The target is the archaeal DNA-directed RNA polymerase subunit Rpo11.

Target sequence: MIEVTQVSKSKNELEITVHGANETLLGPLLNRTLADPQVDYASYYMGHILLDDPRFYVRTKKGTPKAAINRAMESILADIAAIQKKLAKEA

Starting minibinder: GYELTIEAPRDIPVPQRRRREDGVPLLRVRMRKGKRSVTLIAPVTSEESLELARLAGELLFIKLALADPGEPASVTYRFPYDKAAAAQ

A model of the two together, with the target as the first chain:
């Protein structure tokens, strides 16, 4: 279950909280975001289980953080689709 | 915050017509909050394939949550699969 709240935003920086996320989601999202040459820096922070929601941060050197996150998500979706197709064929 | 329910075999027995015909069961994974919704039609053959479908749904929900005003609030995404799965 995912709930997103924007913590801060500028032209080239975005920080969001991602309630309900775990490292199964945020790890791949971070890796693909960092692979983007337009991304200067990205990180996620799980925080204190009782006090914090997970946070995801992106700073771009070119383009917007939203566009960078979208490209990262599309990359992951393509890989998931390939794996799902393979699993369905072999089942 | 608002809580979303993913309707998946693990949490709720899936009422959809899951079939072994042609060997590929399909599931509808649905996430909804307010006006936003994500619907996935995915081949689910194991806990691994279910977990991947849930991950895809979560990613698409983040995309909708970051959408600007006037952009779509819902998406239906069909994972590629062979025609045998479409016969359900």

Every structure and binding outcome here comes from computation, and none has been measured.

## Mutant 1: Gln16Leu

Gln16Leu leaves predicted binding about where it starts. This binder loop position makes no lasting contact with the target as either glutamine or leucine, so the added hydrophobic surface has no apparent partner. The starting design remains the baseline.

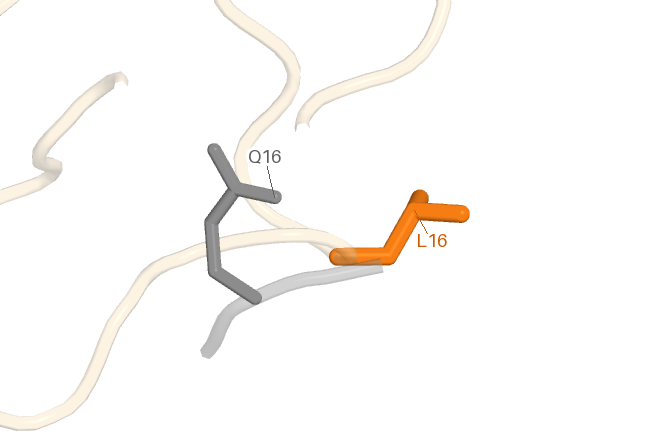
Gln16Leu is shown with the old side chain gray and the new one orange; target residues, blue in close-ups, are too distant to appear. Dashes in these pictures mark polar contacts in a single prediction; the description keeps to bonds found in a majority of the models.

## Mutant 2: Val24Leu

Val24Leu scores level with the baseline and is not kept. The binder's loop valine only grazes target Ala88, and leucine, despite its longer reach, finds no stable contact.

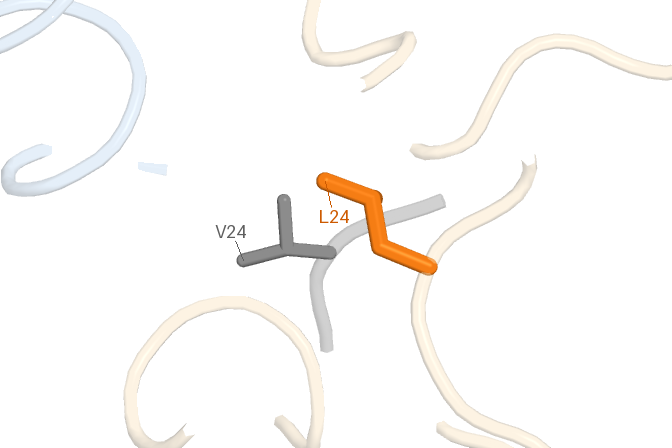
Val24Leu is overlaid on the old binder, with no target residue in range.

## Mutant 3: Asp68Asn

With Asp68Asn, predicted affinity is essentially unchanged, so aspartate stays. Neutralizing this binder loop residue removes its salt bridge to target Lys66. Binder Glu71 also loses its bridge to that lysine, and binder Leu66 leaves target Ile69. New interactions may compensate, notably those of binder Lys63 with target Asn70 and Glu74.

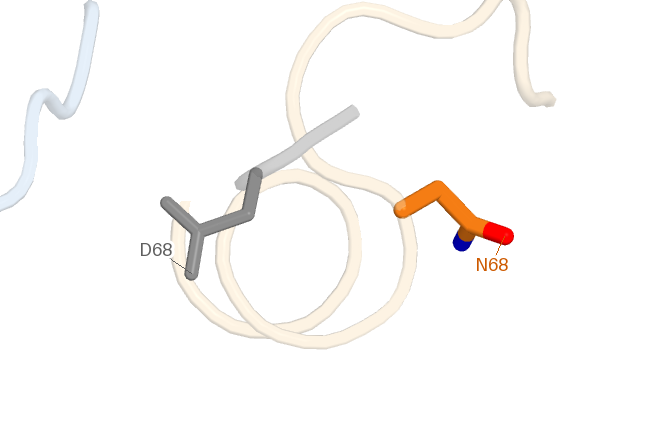
Asp68Asn is overlaid on the old binder, with no target residue near enough to draw.

## Mutant 4: Phe61Gln

Phe61Gln is predicted to improve binding and becomes the baseline. Phenylalanine at this binder helix position hardly reaches target Ile2, whereas glutamine lies against it and hydrogen-bonds to its backbone. An amide can satisfy an exposed backbone group as a phenyl ring cannot, which plausibly explains the gain.

Elsewhere, binder Lys63 engages target Asn70 and Glu74, and binder Tyr77 meets target Leu77. Binder Lys33 and Leu66 let go of target Glu3 and Ile69, respectively.

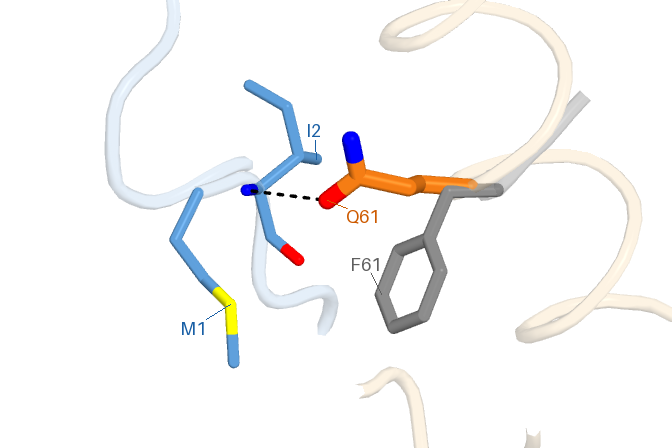
Phe61Gln is shown beside target Met1 and Ile2.

## Mutant 5: Gly57Ile

Gly57Ile is expected to enhance affinity and is carried forward alongside Phe61Gln. Neither residue at this helix position holds a target contact, and the only addition is binder Tyr77 resting against target Glu74. Replacing a flexible glycine might steady the helix or fill space within the binder, but the contacts do not establish a cause.

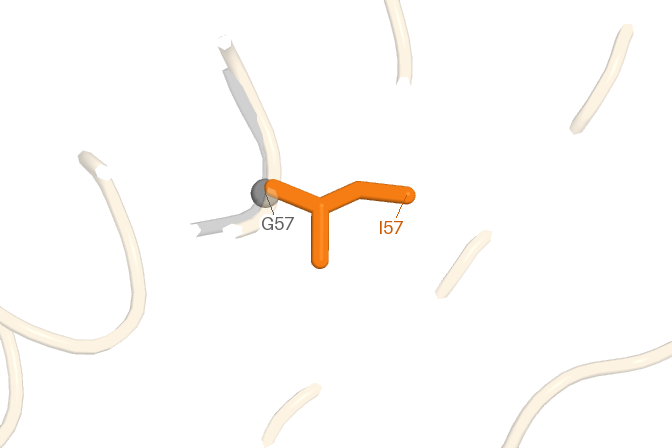
Gly57Ile is shown with no target residue in range.

## Mutant 6: Glu58Tyr + Phe79Leu

Predicted binding is weaker with Glu58Tyr + Phe79Leu, and both are dropped. On the binder helix, tyrosine keeps glutamate's contacts with target Ile2 and Leu25. At loop position 79, leucine retains target Ala81 but loses Ile80, and binder Asp68 stops packing against target Lys66. Losing the broad aromatic ring is a reasonable suspect, although the pairing prevents blaming either change alone.

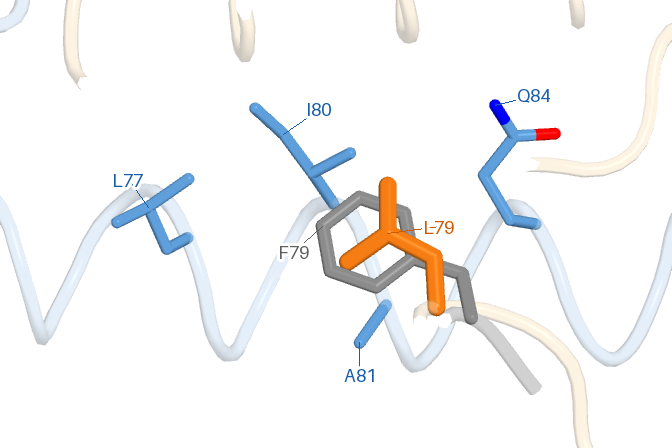
Phe79Leu is shown with target Leu77, Ile80, Ala81 and Gln84.

## Mutant 7: Ser37Arg

Ser37Arg makes no real difference to predicted affinity and is set aside. Neither side chain on this binder strand engages the target consistently. Binder Ala56 and Asp68 lose their packing against target Ile80 and Lys66, respectively, at no evident cost.

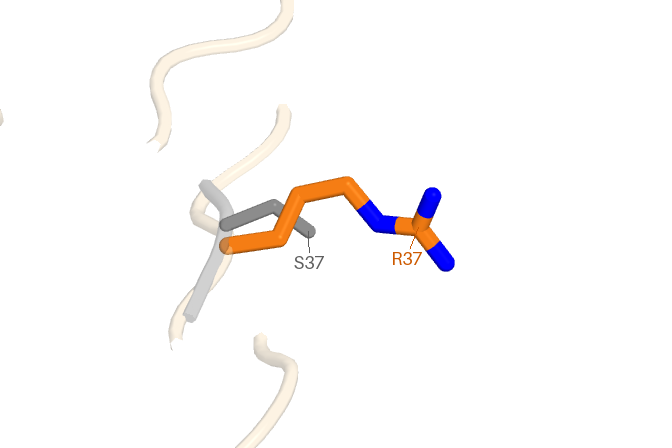
Ser37Arg appears with no target residue close enough to draw.

## Mutant 8: Glu58Gln

Glu58Gln scores about the same as the baseline, which stands. Glutamine lies against target Ile2 and Leu25 just as glutamate does. Both partners are hydrophobic, so this binder helix position probably contributes through the carbons of its side chain more than through its charge.

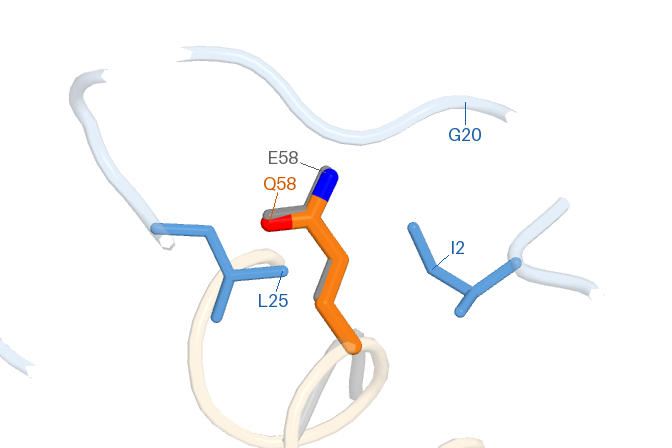
Glu58Gln is shown near target Ile2, Gly20 and Leu25.

## Mutant 9: Tyr77Gln + Phe79Leu

Tyr77Gln + Phe79Leu is predicted to impair binding and is discarded. Binder Tyr77, on a strand, hydrogen-bonds to target Glu74 and leans on both Glu74 and Leu77; glutamine maintains none of this. Binder Leu79 keeps target Ala81 and trades Ile80 for Gln84.

The binder helix also loses contacts with target Asn70, Leu77 and Ile80. The aromatic rings seem to help seat the binder along the target helix, though their separate contributions are unresolved.

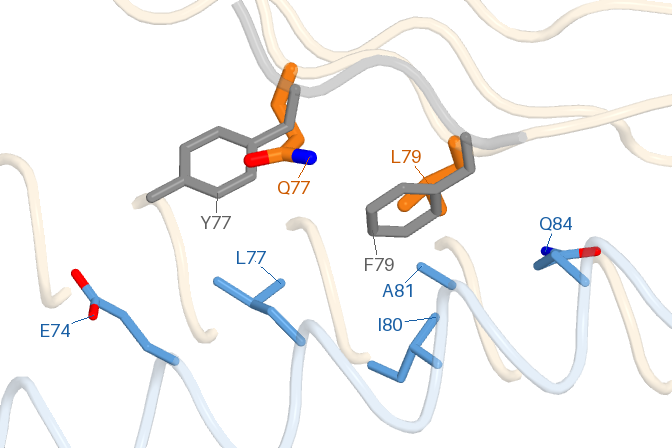
Tyr77Gln + Phe79Leu is shown with target Glu74, Leu77, Ile80, Ala81 and Gln84.

## Mutant 10: Glu58Lys

Predicted affinity holds steady with Glu58Lys, so the baseline keeps glutamate. Lysine still covers target Ile2 and Leu25. Negative, neutral and positive side chains now perform alike here, supporting the idea that their shared aliphatic stem is what the target uses.

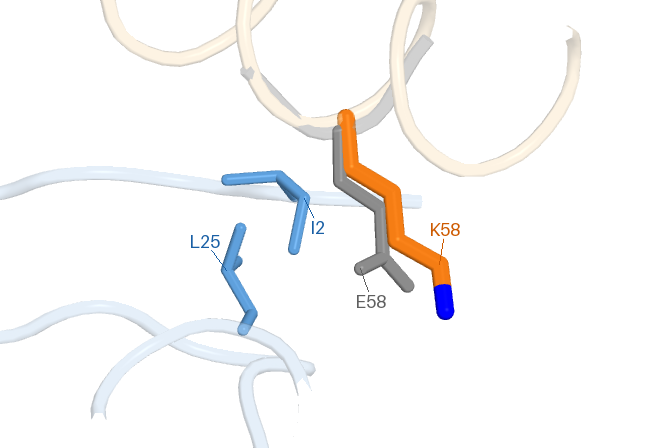
Glu58Lys is shown beside target Ile2 and Leu25.

## Mutant 11: Pro43Thr

Pro43Thr is expected to reduce affinity, and proline is retained. From its binder strand, proline sits against target Gln84 and Ala88, while threonine merely brushes Gln84. The compact ring likely fits this stretch of target helix better than a branched, polar side chain. A new contact between binder Pro80 and target Gln84 does not make up the difference.

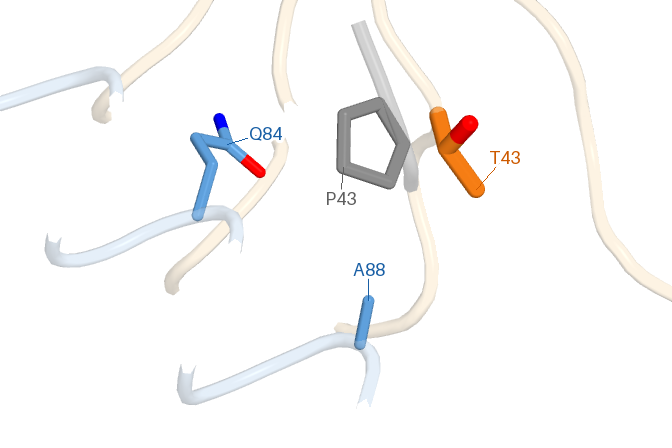
Pro43Thr is shown with target Gln84 and Ala88.

## Mutant 12: Ala42Leu + Leu59Ala

Ala42Leu + Leu59Ala scores below the baseline, so neither change is kept. Leu59 reaches from the binder helix into a hydrophobic patch formed by target Leu25, Met73, Ile76 and Leu77; alanine reaches only Leu77. Binder Glu58 and Ile62 also lose target Leu25.

On the binder strand, Leu42 meets target Gln84 more fully than alanine does. The underfilled patch is the likelier cause of the decline, but neither change is tested alone.

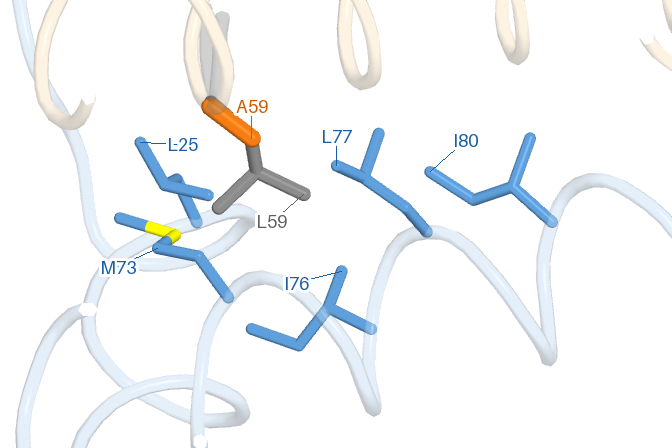
Leu59Ala is shown among target Leu25, Met73, Ile76, Leu77 and Ile80.

## Mutant 13: Pro80Ser

Pro80Ser has little effect on predicted binding and is not adopted. The binder's loop proline rests on target Lys85, which serine only skims. This contact appears more dispensable than those of binder Pro43.

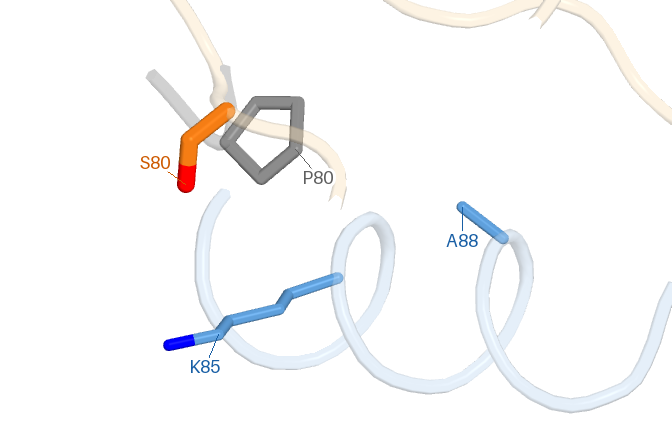
Pro80Ser is shown near target Lys85 and Ala88.

## Mutant 14: Ala53Lys + Gln88Phe

Predicted affinity is lower for Ala53Lys + Gln88Phe, and the baseline stands. Binder helix position 53 makes only glancing contact with target Gln84 before and after, and the binder's last residue has no persistent target partner in either form. The contacts do not explain this loss.

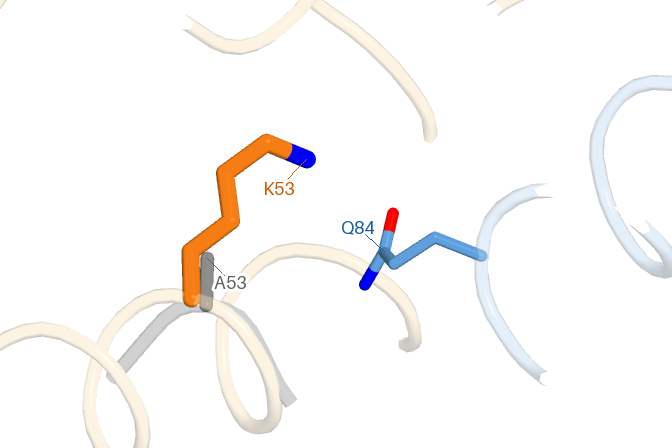
Ala53Lys is shown beside target Gln84.

## Mutant 15: Arg19Glu + Leu66Phe

Predicted binding is stronger with Arg19Glu + Leu66Phe, and both join the baseline. On the binder helix, Leu66 offers only a backbone hydrogen bond to target Lys66. Phenylalanine preserves it and spreads across target Ile16, Lys66, Ile69 and Met73, a largely nonpolar surface suited to a broad ring.

Some packing lapses elsewhere, including binder Ile62 against target Leu25. Binder loop position 19 has no regular target contact with either charge, so the ring is the more plausible contributor, although its effect is not isolated.

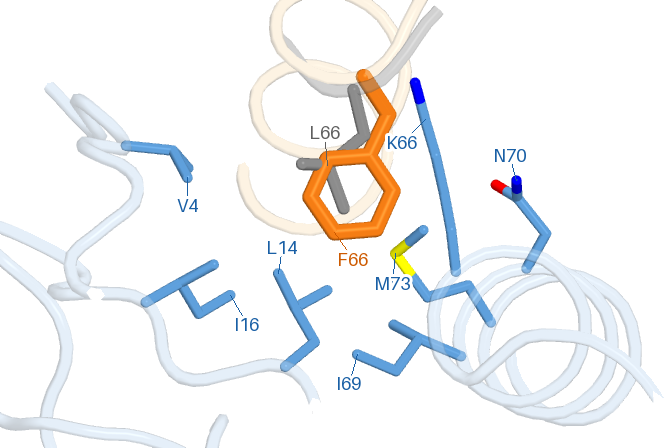
Leu66Phe is shown among target residues including Ile16, Lys66, Ile69 and Met73.

## Mutant 16: Ala56Gln

Ala56Gln scores far below the baseline and is rejected. Alanine on the binder helix sits against target Ile80. Glutamine keeps that contact, adds target Leu77 and hydrogen-bonds to target Gln84.

However, binder Thr45 loses target Ala88, binder Leu60 loses target Leu77, and binder Tyr77 loses its hydrogen bond to target Glu74. A longer polar side chain probably crowds this close hydrophobic junction, gaining contacts for itself at the expense of the wider fit.

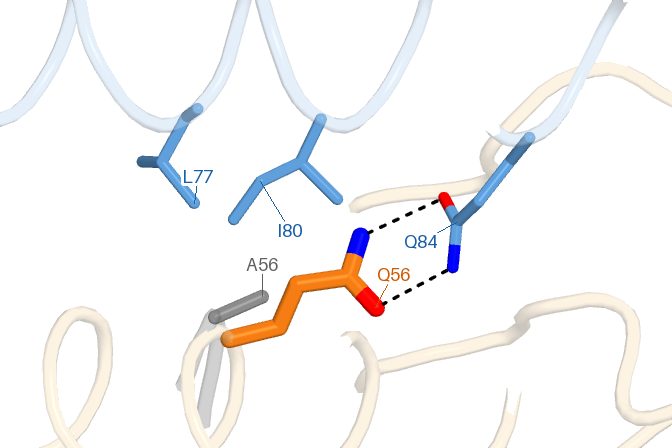
Ala56Gln is shown with target Leu77, Ile80 and Gln84.

## The resulting design

The best design is mutant 15, which carries Arg19Glu + Gly57Ile + Phe61Gln + Leu66Phe. Its predicted binding is far stronger than that of the starting design, and its interface is modelled with confidence.

Final sequence: GYELTIEAPRDIPVPQRREREDGVPLLRVRMRKGKRSVTLIAPVTSEESLELARLAIELLQIKLAFADPGEPASVTYRFPYDKAAAAQ

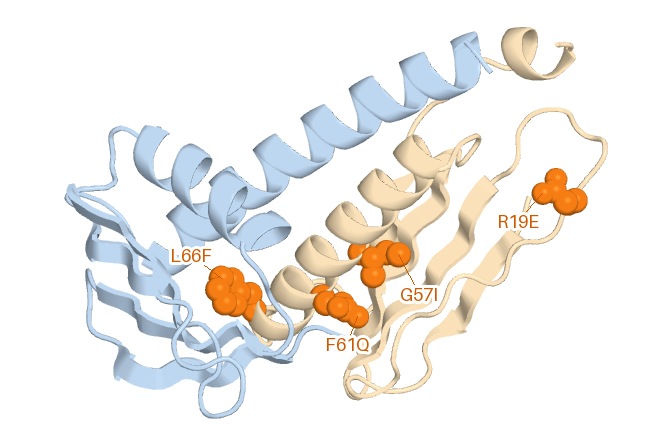
The final complex has the target in pale blue and the binder in pale orange, with side chains that differ from the start as orange spheres.

## What Rpo11 wants from a binder

The predictions favor a binder helix with a hydrophobic face. Binder Leu52, Leu55, Leu59 and Leu60 cover target Leu25 and the helical surface from Met73 to Gln84, with a small alanine preferred at binder position 56. Further along, binder Ile62 and, probably, an aromatic ring at 66 suit the surface where the target's strands and helix meet. Isoleucine is favored over glycine at 57, apparently indirectly.

Around this core, the models favor polar groups with specific partners: binder Gln61 with the backbone of target Ile2, binder Lys63 with target Asn70 and Glu74, and binder Tyr77 with target Glu74. Binder Pro43 is worth keeping against target Gln84 and Ala88, while charge seems to matter little at binder positions 58 and 68.

Above all, the predictions argue against a bulky polar residue like glutamine at binder position 56. They also disfavor threonine at 43 and, on the less certain evidence of paired changes, shrinking binder Leu59 or removing the rings of binder Tyr77 and Phe79.